The target is a DUF5615 domain-containing protein from Bacteroidota, and the sequence considered here may represent a single domain of it.

Target sequence: MQPEWEIWIDVNISPAIAKWIRDETGIQTKSAYTLELYTLPDIEIYRKAKEYGNVILISKDADFPELISKQGAPPKLINIKIGNCNNQTLWELLKPHINKAINLLITDNIDIVEIDSVTR

Starting binder, a nanobody of 124 residues: EVQLLESGGGEVQPGGSLRLSCAASGFTFSRSLMSWYRQAPGKQREWVSTITSDGDTDYAESVKGRFTISRDNAKNTLYLQMSSLRAEDTAVYYCARTIYIIRGGEIRVAADVWGQGTLVTVKP

Backbone model:
Amino acid sequence: MQPEWEIWIDVNISPAIAKWIRDETGIQTKSAYTLELYTLPDIEIYRKAKEYGNVILISKDADFPELISKQGAPPKLINIKIGNCNNQTLWELLKPHINKAINLLITDNIDIVEIDSVTR
Amino acid sequence: EVQLLESGGGEVQPGGSLRLSCAASGFTFSRSLMSWYRQAPGKQREWVSTITSDGDTDYAESVKGRFTISRDNAKNTLYLQMSSLRAEDTAVYYCARTIYIIRGGEIRVAADVWGQGTLVTVKP
């Protein structure tokens, strides 16, 4: 039986986004608040995700790409490059790409994918 | 600290060969998507080749059949074997760590770490 993947949303992304990702992808998605990660430094979040195993982190923070590149997957990462915006705008950026990003991470031997707000 | 250090550049006659090396440190090289880029005088830096962590390769059309990208994960080293060199291959060649980016619905590759470059000159 293959282990199921789980998505963890970093503290700088609203918990509302977690619900929308869960509904769109069918993958268990937890916010930093549900996981009680909001007071932890990035290295401790990384360690908890690594211990759990099949975790995809979603973050806007530049520190997670460095942690994963130095210390390895798991966890895997979707890194979002977007300026300040409301939740609906963020979701409109994510929705058309989130399943593609997840598929790259789960089915290919890829640890990090970036989603860029540039529409060209 | 993440570092990429190119070597192996130099002068070569048209039709000649060179092998570039890039020593990597400070990250998990064996899990990384690695690329070569080049910048000719007066031109923008352009993509040359990419190799995945699994060893799959891709090349710019201008170098296909002449250049071969490879990696040695045990030595944390990326290579570019260049053959049938032409004057238009004269450029500073850069090693890069790259990531996949989803932009405008397309999957692309972008560099997040650069080396300092090594000069390749193909004599006229």

The site centers on a target strand running from Ile112 to Ile115, in a stretch made acidic by Asp111, Glu114 and Asp116. Nearby, one target helix presents Lys100, Ala101 and Leu104, and another presents Ser69 and Lys70. The nanobody's CDR3 pairs with the strand, backbone to backbone, while CDR1 reaches the target's Ser69 and Asp111. Numbering is sequential along each chain and follows no antibody scheme. All structures and outcomes described here are computed, and none comes from an experiment.

Candidate 1 carries Y100S/R103Q. In CDR3, Tyr100 rests against the target's Ile110 and pairs with the backbone of its Glu114, while Arg103 lies along target Val118 and forms a salt bridge with Asp116. In the presence of these substitutions, predicted binding is greatly diminished. No reliable bound arrangement emerges. Removing an aromatic ring and a complementary charge together probably leaves the loop with too little support.

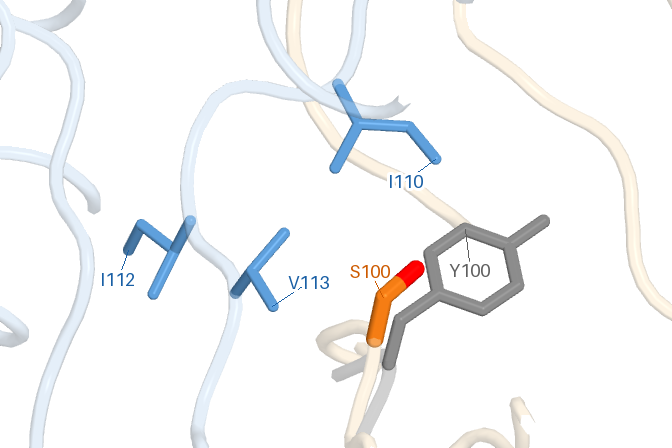
Y100S near target Ile110, Ile112 and Val113, with the old side chain in gray, the new one in orange and the target's residues in blue. Dashes in these pictures mark polar contacts in a single prediction; the text counts only contacts that most of the models share.

Candidate 2, R31Y/R103N, replaces the arginines that form salt bridges with target Asp111 and Asp116. With the starting design as the baseline, it lowers predicted affinity. The nanobody settles differently, with Tyr31 against target Thr89 and Asn103 beside target Asn109 and Ile110. One or both salt bridges may therefore help set the original orientation.

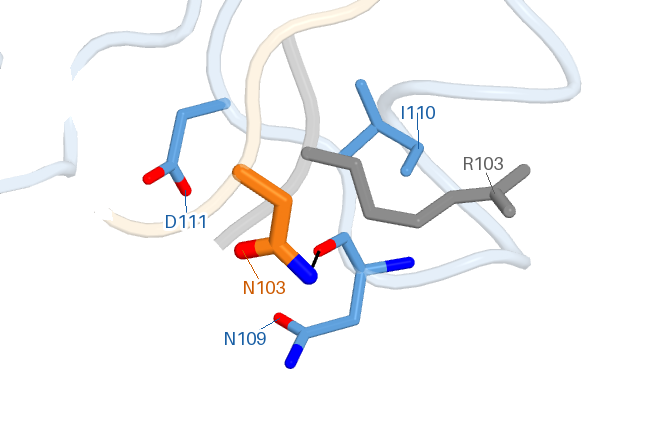
R103N near target Asn109, Ile110 and Asp111, with the old binder superimposed on the new pose.

Candidate 3 is I99N/I107F. The binder's Ile99 contacts target Glu114, and its Ile107 leans on target Lys100 and Leu104. This binder is predicted to fall far short of the starting design. Asn99 gains a hydrogen bond to Glu114 and Phe107 keeps both helix partners, but the binder's Ile102 loses target Lys100 and Ala101, and its Asp112 approaches the like-charged Glu114. The larger ring may displace the loop, although its effect is not isolated.

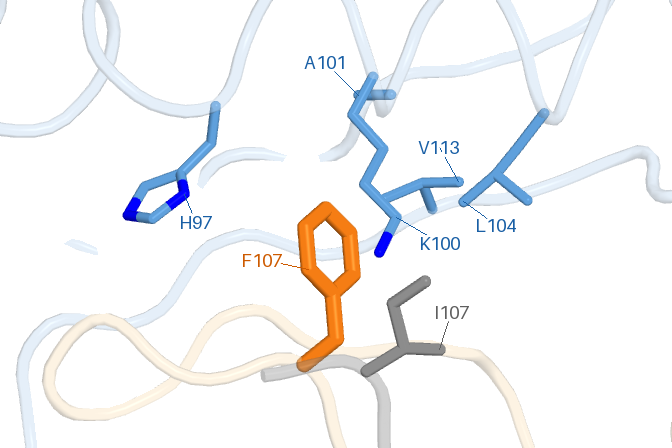
I107F beside target Lys100, Ala101 and Leu104.

Candidate 4 combines S53E/G105A. Ser53 in CDR2 has no lasting partner, whereas the backbone of Gly105 in CDR3 hydrogen-bonds to target Lys100. Assuming the binder acquires both substitutions, the complex is expected to be much less stable. The nanobody can no longer be placed with confidence. Glycine may permit a turn that alanine resists, and an added carboxylate may be unwelcome near an acidic site.

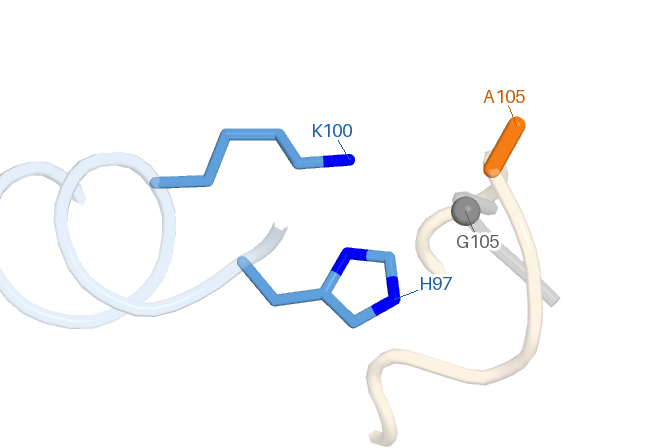
G105A near target His97 and Lys100.

Candidate 5 introduces T28V/I99V. Thr28 in CDR1 hydrogen-bonds to the backbone of target Ser69 and Lys70, and the binder's Ile99 touches target Glu114. Should the binder carry both valines, its affinity is predicted to rise. Val28 keeps the backbone pairing with Ser69 but gives up the hydroxyl's bonds, and Val99 still meets Glu114. These contacts do not explain the gain. The candidate becomes the working design, on which further substitutions are made.

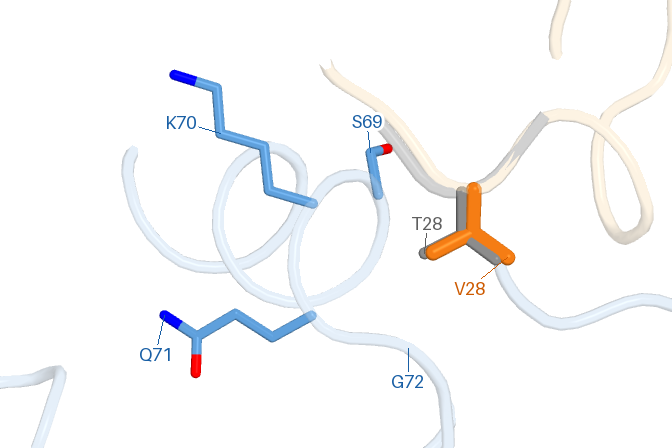
T28V beside target Ser69, Lys70 and Gln71.

Candidate 6, Y100L/V109P, changes the tyrosine that covers target Ile110 and a CDR3 valine without a regular partner. With the pair present, binding appears diminished in the model. Leu100 preserves the strand pairing and touches target Leu104 and Ile110, but the binder's Ile102 loses target Ile115. Pro109 makes no stable contact, so any harm it does probably comes through loop shape.

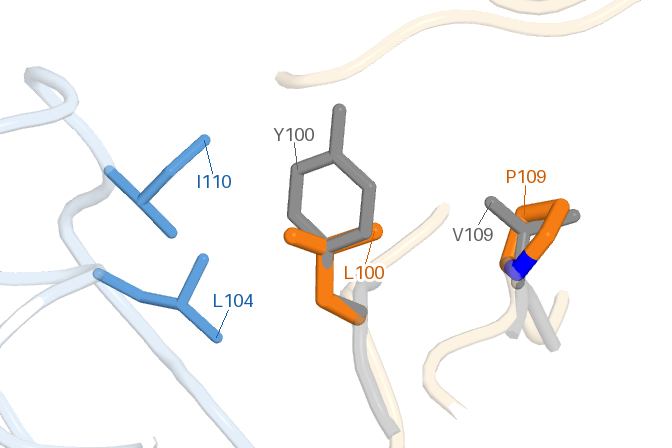
Y100L/V109P with target Leu104 and Ile110.

Candidate 7 is I107V/R108P. The binder's Ile107 sits against target Lys100 and Leu104, and its Arg108 hydrogen-bonds to the backbone of target Arg120. Relative to the working design, the pair sharply lowers computed affinity. Val107 retains only Lys100, the bond to Arg120 disappears, and the binder's Gly104 and Gly105 lose their backbone bonds to target Val118 and Lys100. Such distributed losses suggest a distorted loop, plausibly owing to proline's restricted backbone.

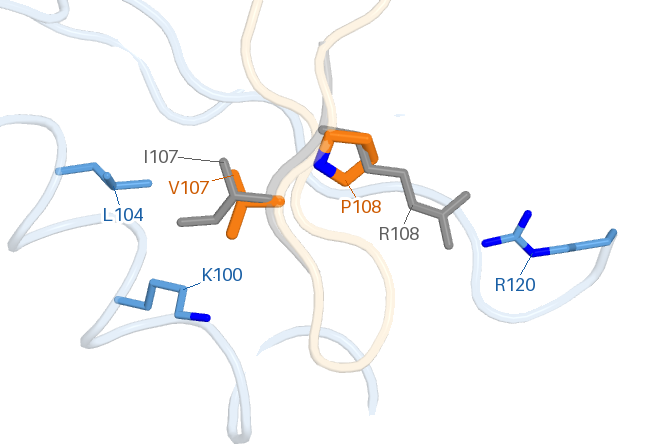
I107V/R108P with target Lys100, Leu104 and Arg120.

Candidate 8, I101V/I107V, shortens Ile107 again, together with the binder's Ile101, which spans target Glu114 and Asp116. The resulting binder is predicted to perform about like the working design, and it is not adopted. Val101 keeps Glu114, and Val107 touches both helix partners. Valine seems tolerable at either position, which points to proline as the main liability in candidate 7.

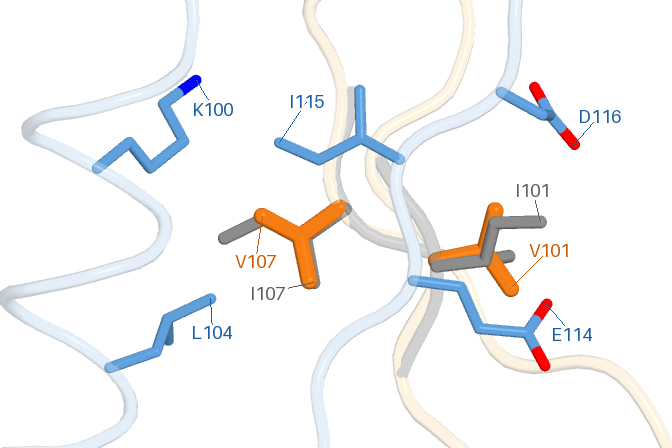
I101V/I107V with target Lys100, Leu104, Glu114 and Asp116.

Candidate 9 carries F27S/R108W. Phe27 in CDR1 only grazes target Ser69 and Lys70, while Arg108 in CDR3 holds the backbone of target Arg120. If the binder takes on both, the modelled complex becomes far less stable. No dependable structure remains to inspect. Phe27 might support the shape of CDR1, and tryptophan might be unable to replace arginine's hydrogen bond.

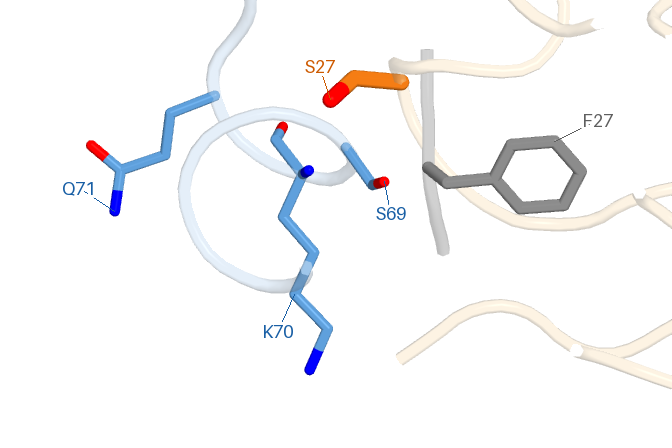
F27S near target Ser69, Lys70 and Gln71, with the variant superimposed on the earlier design's pose.

Candidate 10, V28N/V99N, replaces the valines that meet target Ser69 and Glu114. Should the binder bear these asparagines, its affinity is expected to fall. Asn28 maintains the backbone bond, and Asn99 adds contact with target Ile112 and a hydrogen bond to Glu114. An amide must shed water to enter an interface, and the new bond may not repay that cost, a reading consistent with candidate 3.

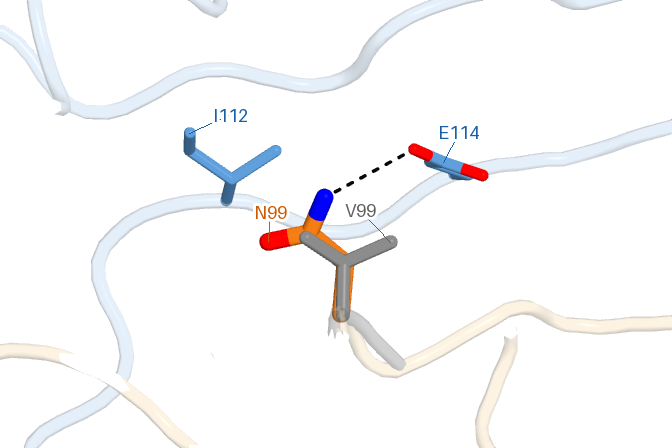
V99N beside target Ile112 and Glu114.

Candidate 11 is I101K/G105N. The binder's Ile101 lies across target Glu114 and Asp116, and its Gly105 bonds to target Lys100. In the presence of these substitutions, modelled binding is weaker. Lys101 forms salt bridges with both acids, yet Asn105 scarcely reaches Lys100 and the binder's Gly104 releases target Val118. As in candidate 4, replacing the glycine may upset the turn, at a cost the new charge pairs do not offset.

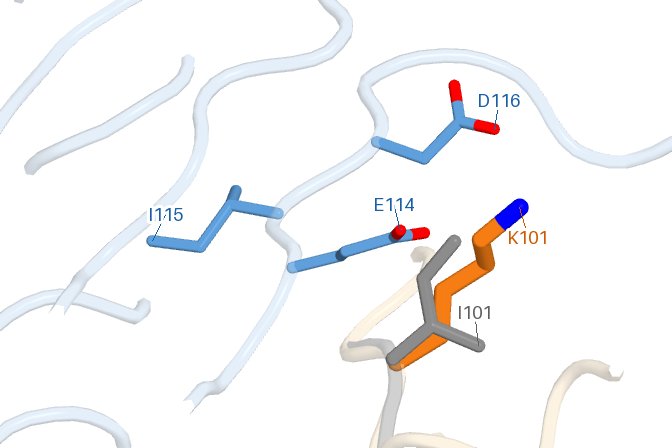
I101K beside target Glu114, Ile115 and Asp116.

Candidate 12, Y100R/R108L, exchanges the ring over target Ile110 and the arginine bonded to target Arg120. Against the working design, it reduces predicted affinity. The binding orientation changes, with Arg100 leaving Ile110 for a salt bridge to target Glu114 and Leu108 finding no consistent partner. An exposed charge pair may be poor compensation for the lost nonpolar contact and hydrogen bond.

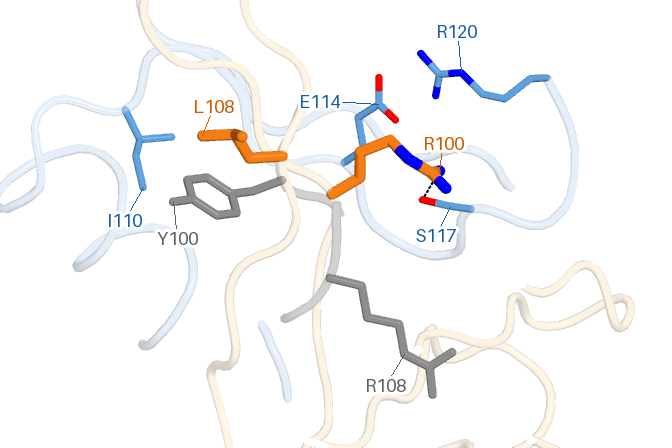
Y100R/R108L with target Ile110, Glu114 and Arg120.

Candidate 13 brings R31Y/V99Y. The binder's Arg31 pairs with target Asp111 and hydrogen-bonds to Asn109, though it lies near the target's positive Lys76. Its Val99 touches target Glu114. The binder bearing both tyrosines is predicted to underperform the working design by a wide margin. Tyr31 meets target Gly72 and Asp111 without a salt bridge, Tyr99 stays on Glu114, and the binder's Ile102 loses target Ile115. Lost charge pairing and added bulk could both contribute.

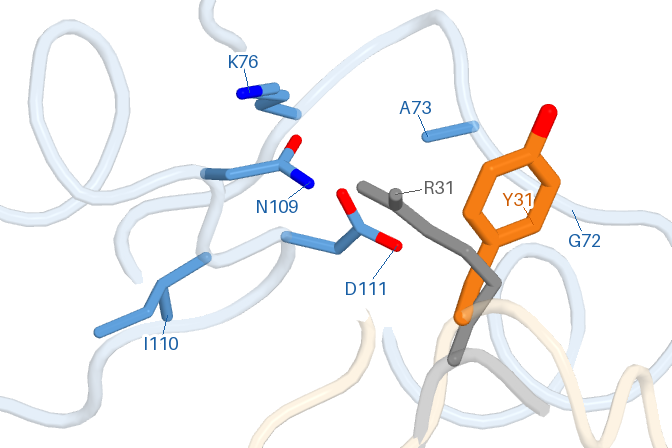
R31Y among target Gly72, Lys76, Asn109 and Asp111.

Candidate 14 is I107T/A110V. In CDR3, Ile107 contacts target Lys100 and Leu104, while Ala110 has no persistent partner. Assuming the binder acquires the pair, the complex is predicted to be more stable. Thr107 only brushes the helix, and Val110 just reaches target Glu114. The binder's Arg31 gains a hydrogen bond to the backbone of target Asn109 as its Ser53 loses one. The contacts offer no clear explanation, though valine may favor an extended CDR3 backbone. Both substitutions join the working design.

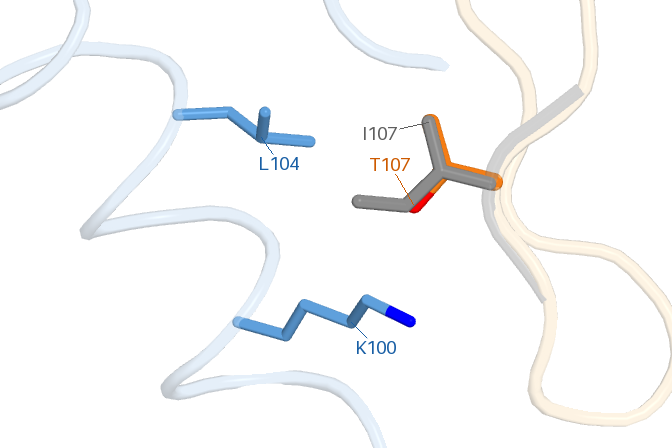
I107T beside target Lys100 and Leu104.

Candidate 15, F27E/I101Y, alters the phenylalanine that skims target Ser69 and Lys70 and the isoleucine over target Glu114 and Asp116. Should the binder carry both, its computed affinity drops steeply. No convincing placement is found. A charge at position 27 could disturb CDR1, or tyrosine could crowd the paired strand.

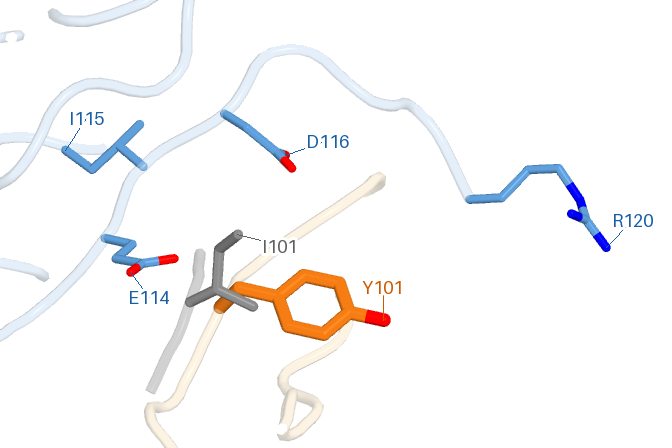
I101Y near target Glu114, Asp116 and Arg120, with the variant superimposed on the earlier design's pose.

Candidate 16 introduces S53G/D56N at CDR2 positions that make no sustained contact with the target. With these substitutions, predicted binding is enhanced. Neither new residue engages the target, but the binder's Thr52 now meets target Ile110, its Asp54 hydrogen-bonds to target Asn109, and its Arg31 settles against target Asp111. Greater backbone freedom or reduced negative charge may let CDR2 approach more closely. The pair is carried forward.

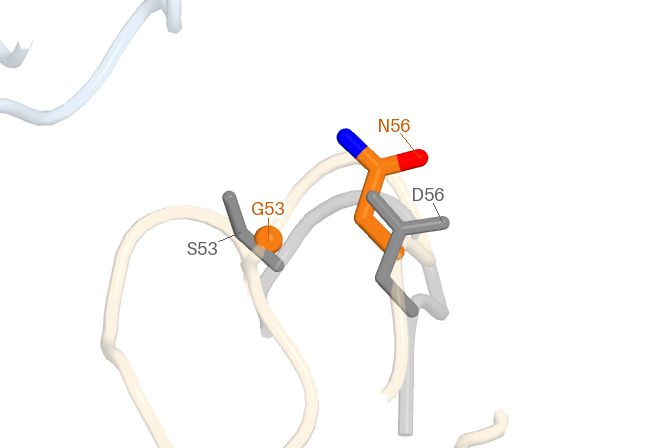
S53G/D56N, with no target residue near enough to be drawn.

Candidate 17 is R31T/Y100L. The binder's Arg31 engages target Asn109 and Asp111, and its Tyr100 now covers target Leu104 as well as Ile110. With the working design as the baseline, the pair greatly lowers predicted affinity. Leu100 keeps the tyrosine's partners, but Thr31 offers only a hydrogen bond to Asp111, and the binder's Thr52 and Gly105 lose their holds on target Ile110 and Lys100. Threonine probably lacks the reach and charge that suit this spot, though leucine may share the blame.

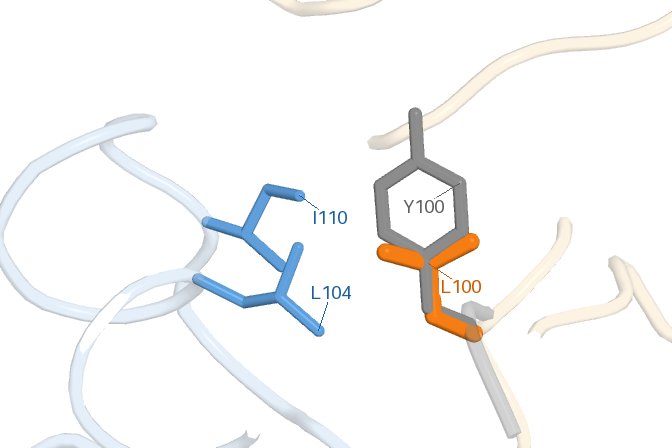
Y100L beside target Leu104 and Ile110.

Candidate 18, T52D/Y100V, changes two binder residues that both lie against target Ile110. This binder is predicted to trail the working design. Val100 contacts target Ile110 and Val113 but not Leu104, Asp52 disengages, and the binder's Arg31 loses part of its hold on target Asn109 and Asp111. A carboxylate is probably a poor neighbor for isoleucine, and valine covers less surface than tyrosine.

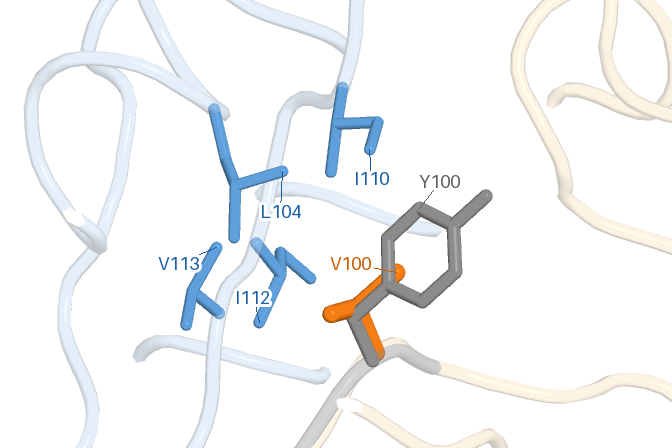
Y100V among target Leu104, Ile110, Ile112 and Val113.

The best design overall is candidate 16, which accumulates T28V/S53G/D56N/I99V/I107T/A110V. It is predicted to bind far better than the starting nanobody, and its interface is modelled with confidence.

Final sequence: EVQLLESGGGEVQPGGSLRLSCAASGFVFSRSLMSWYRQAPGKQREWVSTITGDGNTDYAESVKGRFTISRDNAKNTLYLQMSSLRAEDTAVYYCARTVYIIRGGETRVVADVWGQGTLVTVKP

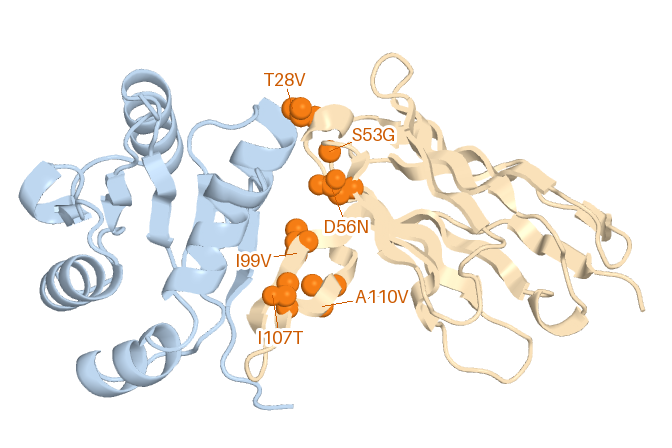
The whole final complex, with the target in pale blue, the binder in pale orange and the side chains that differ from the start as orange spheres.

The predictions favor a binder whose CDR3 pairs with the target backbone at Glu114, Asp116 and Val118. Along that segment, they favor aromatic Tyr100 over target Leu104 and Ile110, isoleucine or valine at binder position 101, and positive Arg103 opposite target Asp116. The binder's Ile102, never varied, fills a central place between helix and strand, and its Gly104 and Gly105 supply backbone bonds at the turn. In CDR1, a long, positive Arg31 suits target Asn109 and Asp111.

Around this core, the predicted gains come from modest changes: valines at binder positions 28, 99 and 110, threonine at 107, and a more flexible, less acidic CDR2 that keeps Thr52. Because the substitutions come in pairs, each individual preference remains an inference. The predictions disfavor designs that put proline into CDR3, place asparagine or tyrosine at position 99, or replace the binder's Phe27, Arg31, Tyr100, Arg103, Gly105 or Arg108, even when the replacement design gains a hydrogen bond or salt bridge.